User: The target is a DUF4242 domain-containing protein from Mycobacteriaceae.

Target sequence: MLTADAPSSCCLAEWYLPDLTDELIDIYVARLVTASAAMRAEGADVHLMLTVAVPGDEVLYGVFDGCDPETVERTCERAGLTPERLSGKVGTRILHASESP

Starting antibody Fv, numbered sequentially along each chain: VH: EVQLVQSGAEVKKPGESLKISCKGSGYDFTAYPLGWVRQMPGKGLEWMGMIYPAVSVTRYSPSFQGQVTISADKSITTAYLQWSSLKASDTAMYYCARVVFTPRSFILDPWGQGTLVTVSS VL: DIVMTQTPLSSPVTLGQPASISCRSSQSLGDSDGYYYLSWLQQRPGQPPRLLIYKASNRASGVPDRFSGSGAGTDFTLKISRVEAEDVGVYYCMQSFQHPVTFGGGTKVEIK

Reply: The structures and binding effects discussed here are model predictions, not experimental findings.

User: What does heavy Phe101→Leu do in CDR-H3, where the phenylalanine rests against target Arg31?

Reply: The predicted effect is positive, so this variant becomes the reference, the design that further substitutions build on and are compared with. Leucine contacts target Thr34, and heavy Pro103 now meets target Glu77. The smaller hydrophobic side chain may let the loop settle better against the helices.

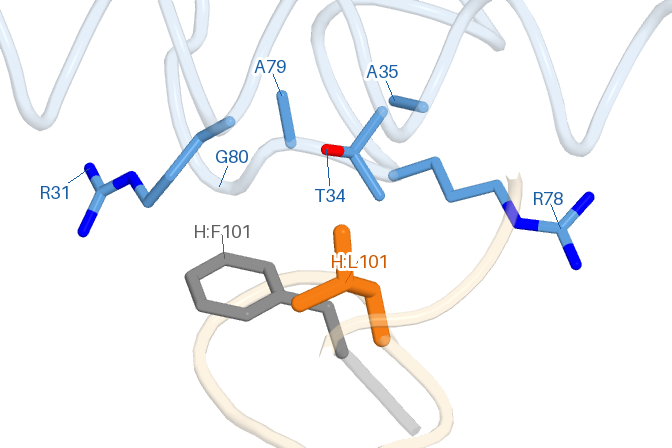
Heavy Phe101→Leu near target Arg31 and Thr34, with the old side chain gray, the new one orange and target residues blue. In every panel, a dashed line is a polar contact in that particular model; the text follows the consensus of the predictions, so the two can differ.

User: Heavy Arg104 just grazes target Gly80. What about Arg104→Asp?

Reply: It has a negative predicted effect, and arginine stays. Aspartate finds no stable contact, although heavy Pro103 gains one with target Arg78. Losing arginine's reach or reversing its charge could be responsible.

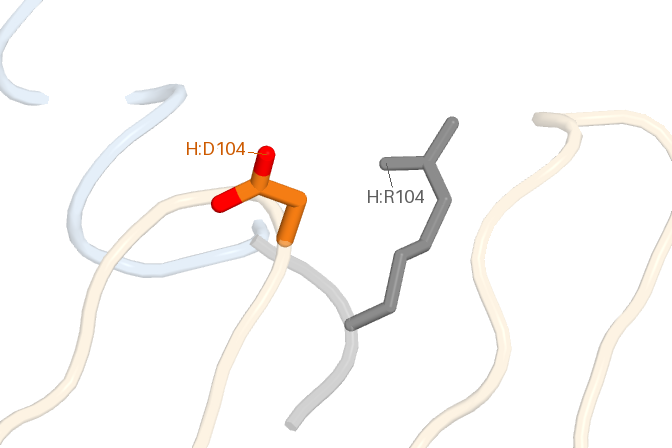
Heavy Arg104→Asp, with the old binder laid onto the new pose.

User: In CDR-H1, heavy Ala31 sits against target Ala37 and Ala38. How does Ala31→Met fare?

Reply: The predicted effect is strongly negative, so it is dropped. The antibody can no longer be placed reliably on the target. Methionine is probably too long for such a close approach to the helix.

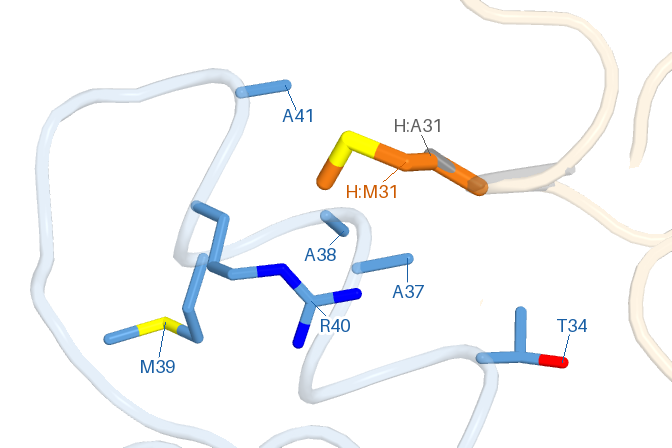
Heavy Ala31→Met laid onto the earlier pose, near target Thr34, Ala37 and Ala38.

User: And heavy Val57→Lys in CDR-H2? The valine touches target Asp26, Ile27 and Ala30.

Reply: This round is also strongly negative in the predictions, and the reference stands. No dependable binding arrangement emerges. Despite the nearby aspartate, a long, charged side chain seems ill suited to this mostly nonpolar patch.

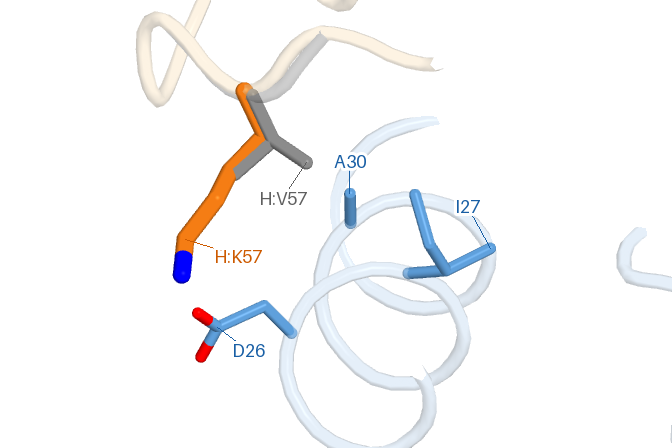
Heavy Val57→Lys laid onto the earlier pose, beside target Asp26, Ile27 and Ala30.

User: Heavy Tyr52, also in CDR-H2, lies against target Ala30 and Arg31. What happens with Tyr52→Trp?

Reply: A large negative effect is predicted, and tyrosine is retained. The complex is too uncertain to assign contacts, but the bulkier double ring may not fit against the helix.

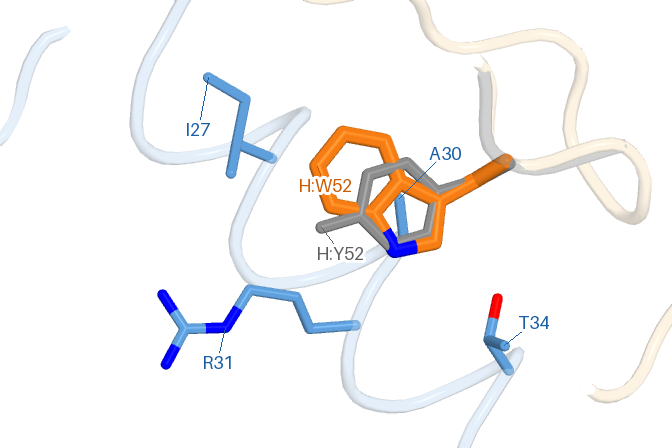
Heavy Tyr52→Trp with target Ile27, Ala30, Arg31 and Thr34.

User: What about heavy Val57→Ala, at the contact with target Asp26, Ile27 and Ala30?

Reply: The predicted effect is strongly negative, so valine stays. The antibody's placement again becomes uncertain. Together with the lysine result, this suggests that the patch needs a compact hydrophobic group with more bulk than alanine offers.

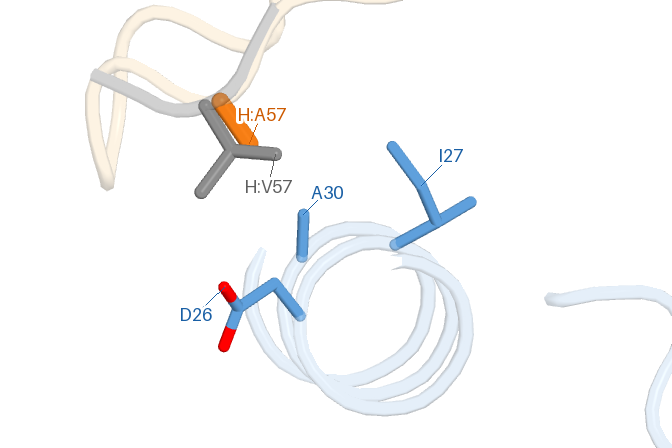
Heavy Val57→Ala with target Asp26, Ile27 and Ala30.

User: In CDR-H3, heavy Thr102 only brushes target Glu77 and Arg78. What does Thr102→Asp do?

Reply: Its predicted effect is positive, and it joins heavy Leu101 in the reference. Aspartate has no steady target partner, and heavy Pro103 loses its packing against target Glu77. Heavy Arg59 is also no longer close to target Arg31, which might ease charge repulsion, but the contacts do not clearly explain the gain.

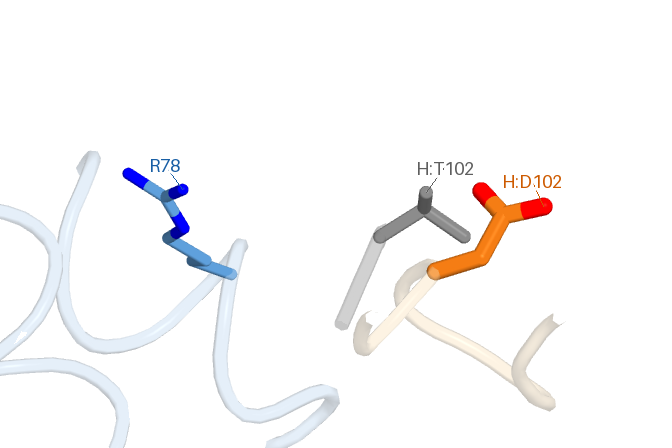
Heavy Thr102→Asp near target Arg78.

User: Heavy Pro103 now lightly touches target Arg31 and the stretch from Glu77 to Gly80. How about Pro103→Gly?

Reply: The prediction is positive, and glycine is carried forward. Its backbone hydrogen-bonds to target Arg31 and to the backbones of target Arg78 and Gly80, while heavy Leu101 regains contact with target Thr34. Unlike proline, glycine is flexible and has a backbone NH, which probably helps the loop pair with the end of the target helix.

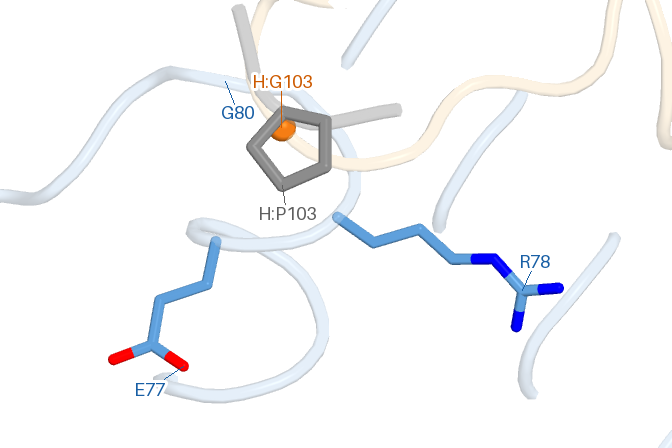
Heavy Pro103→Gly with target Glu77, Arg78 and Gly80.

User: Heavy Asp28 in CDR-H1 has no stable target contact. What comes of Asp28→Phe?

Reply: The predicted effect is neutral, leaving the reference unchanged. The ring reaches target Ala41, but the hydrogen bond between heavy Gly103 and target Gly80 is lost. The two changes may offset each other.

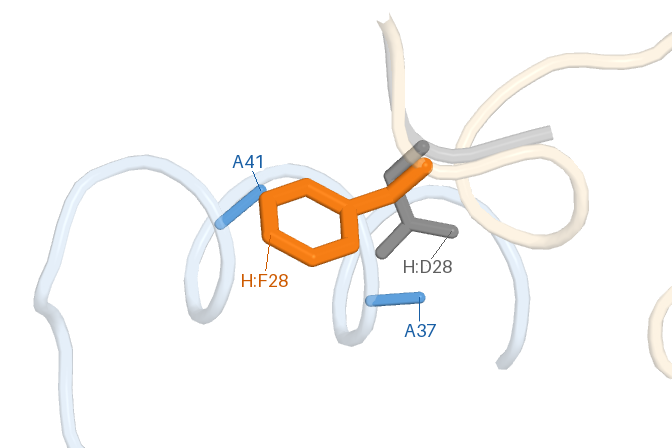
Heavy Asp28→Phe near target Ala37 and Ala41.

User: What about heavy Tyr52→Phe, where tyrosine meets target Ala30 and Arg31?

Reply: Essentially no change is predicted, so the reference keeps tyrosine. Phenylalanine makes the same contacts, suggesting that the ring does the work and the hydroxyl adds little.

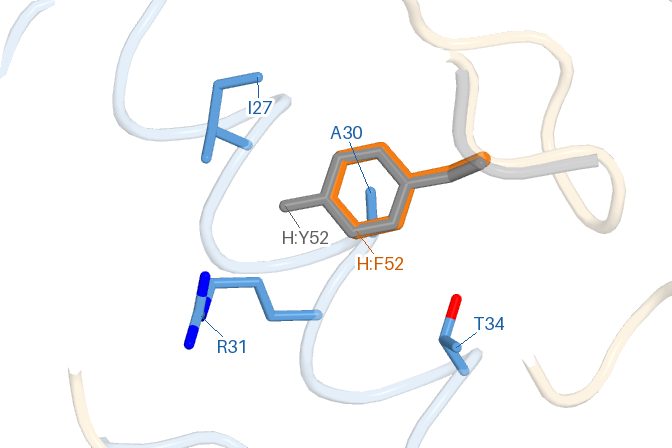
Heavy Tyr52→Phe with target Ile27, Ala30, Arg31 and Thr34.

User: And heavy Tyr52→Gln, at that same contact?

Reply: Here the predicted effect is strongly negative, and the substitution is discarded. No reliable complex emerges. A flexible, polar amide probably cannot replace the ring's broad packing surface.

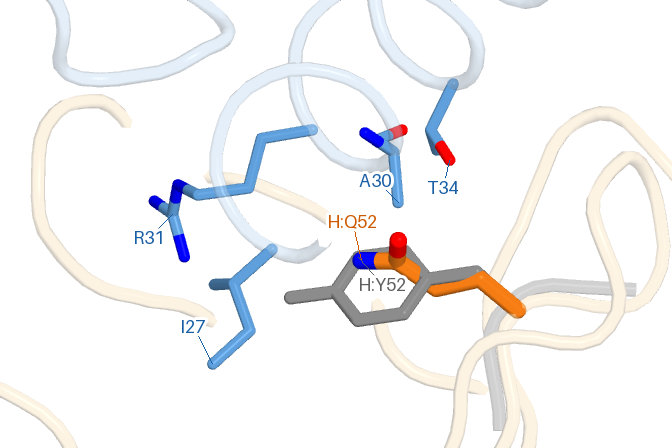
Heavy Tyr52→Gln with target Ile27, Ala30, Arg31 and Thr34.

User: Heavy Phe106 in CDR-H3 skims target Arg31. How does Phe106→Pro do?

Reply: It comes out neutral in the predictions and is not adopted. Proline keeps the glancing contact, while heavy Gly103 loses its bond to target Gly80. This side chain appears peripheral to the interface.

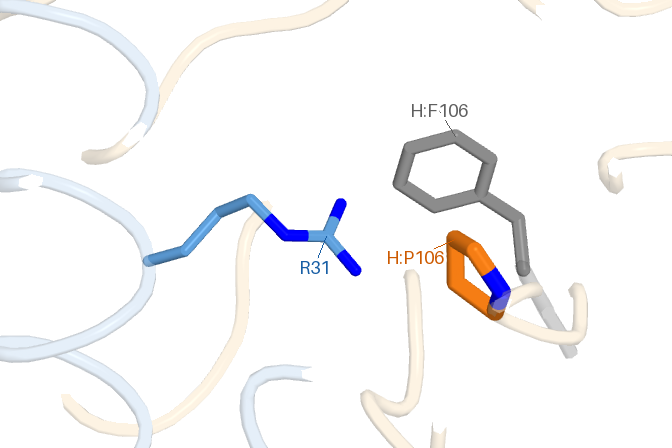
Heavy Phe106→Pro near target Arg31.

User: What does heavy Asp28→Tyr do, given that the aspartate has no steady target partner?

Reply: The predicted effect is neutral, and aspartate stays. As with phenylalanine, the ring meets target Ala41 and the bond from heavy Gly103 to target Gly80 disappears. An extra contact at this edge seems to bring no net benefit.

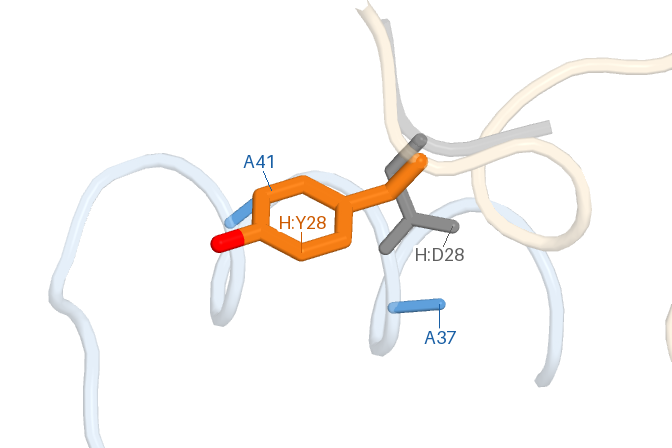
Heavy Asp28→Tyr near target Ala37 and Ala41.

User: How about heavy Ala31→Ile, where alanine contacts target Ala37 and Ala38?

Reply: A negative effect is predicted, so alanine remains. Isoleucine keeps both contacts, but heavy Gly103 loses its bond to target Gly80. Neutral rounds lose that bond too, so crowding is the likelier cause, consistent with the methionine result.

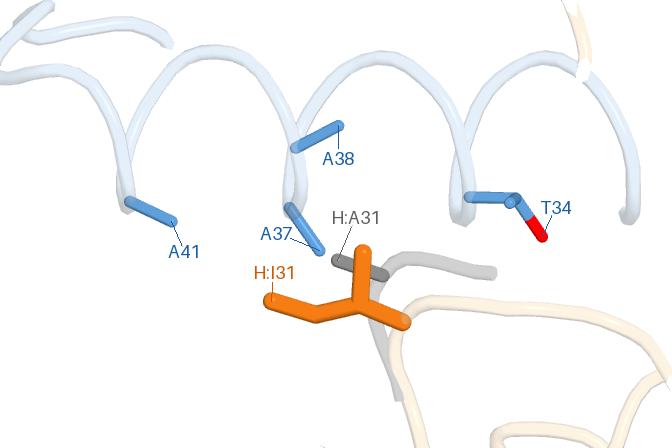
Heavy Ala31→Ile with target Thr34, Ala37, Ala38 and Ala41.

User: Light Asp33 in CDR-L1 makes no lasting target contact. What about Asp33→Ser?

Reply: The predicted effect is neutral, and the reference holds. Serine does not engage the target either, presumably because the position lies outside the interface.

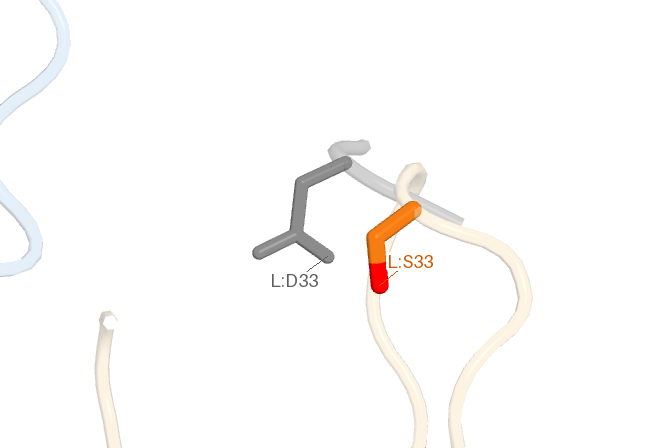
Light Asp33→Ser, with no target residue close enough to be drawn.

User: Which design is best overall?

Reply: It is the one carrying heavy Phe101→Leu/Thr102→Asp/Pro103→Gly. The predicted effect relative to the start is strongly positive, and the interface is modelled with confidence.

Final sequence: VH: EVQLVQSGAEVKKPGESLKISCKGSGYDFTAYPLGWVRQMPGKGLEWMGMIYPAVSVTRYSPSFQGQVTISADKSITTAYLQWSSLKASDTAMYYCARVVLDGRSFILDPWGQGTLVTVSS VL: DIVMTQTPLSSPVTLGQPASISCRSSQSLGDSDGYYYLSWLQQRPGQPPRLLIYKASNRASGVPDRFSGSGAGTDFTLKISRVEAEDVGVYYCMQSFQHPVTFGGGTKVEIK

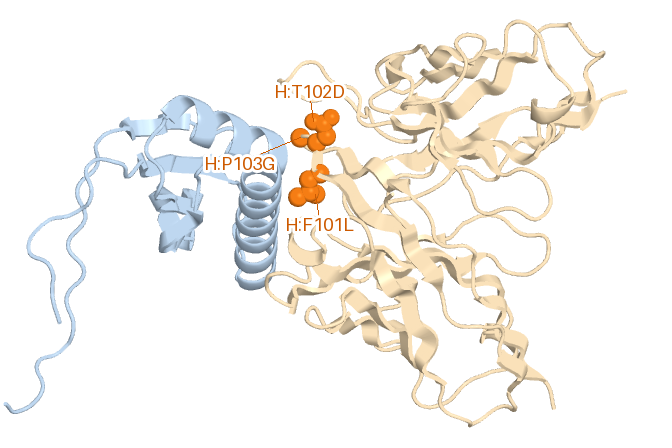
The whole final complex, with the target pale blue, the binder pale orange and the side chains that differ from the start as orange spheres.

User: What does this target want from a binder?

Reply: The predictions favor closely sized heavy-chain side chains along the target helix from Ile27 to Ala38. That means a small alanine at heavy 31, a single aromatic ring at heavy 52 and a compact hydrophobic valine at heavy 57. Heavy Pro33, Val55 and Arg59 also line this helix, though no round tests them.

In CDR-H3, they favor heavy Leu101 against target Arg31 and Thr34, and a flexible heavy Gly103 whose backbone bonds to target Arg31, Arg78 and Gly80. Heavy Asp102 helps for unclear reasons, and heavy Arg104 rests against target Gly80.

They argue against extra bulk at heavy 31, tryptophan or glutamine at heavy 52, lysine or alanine at heavy 57, and aspartate at heavy 104. The substitutions tried at heavy 28, heavy 106 and light 33 make little predicted difference.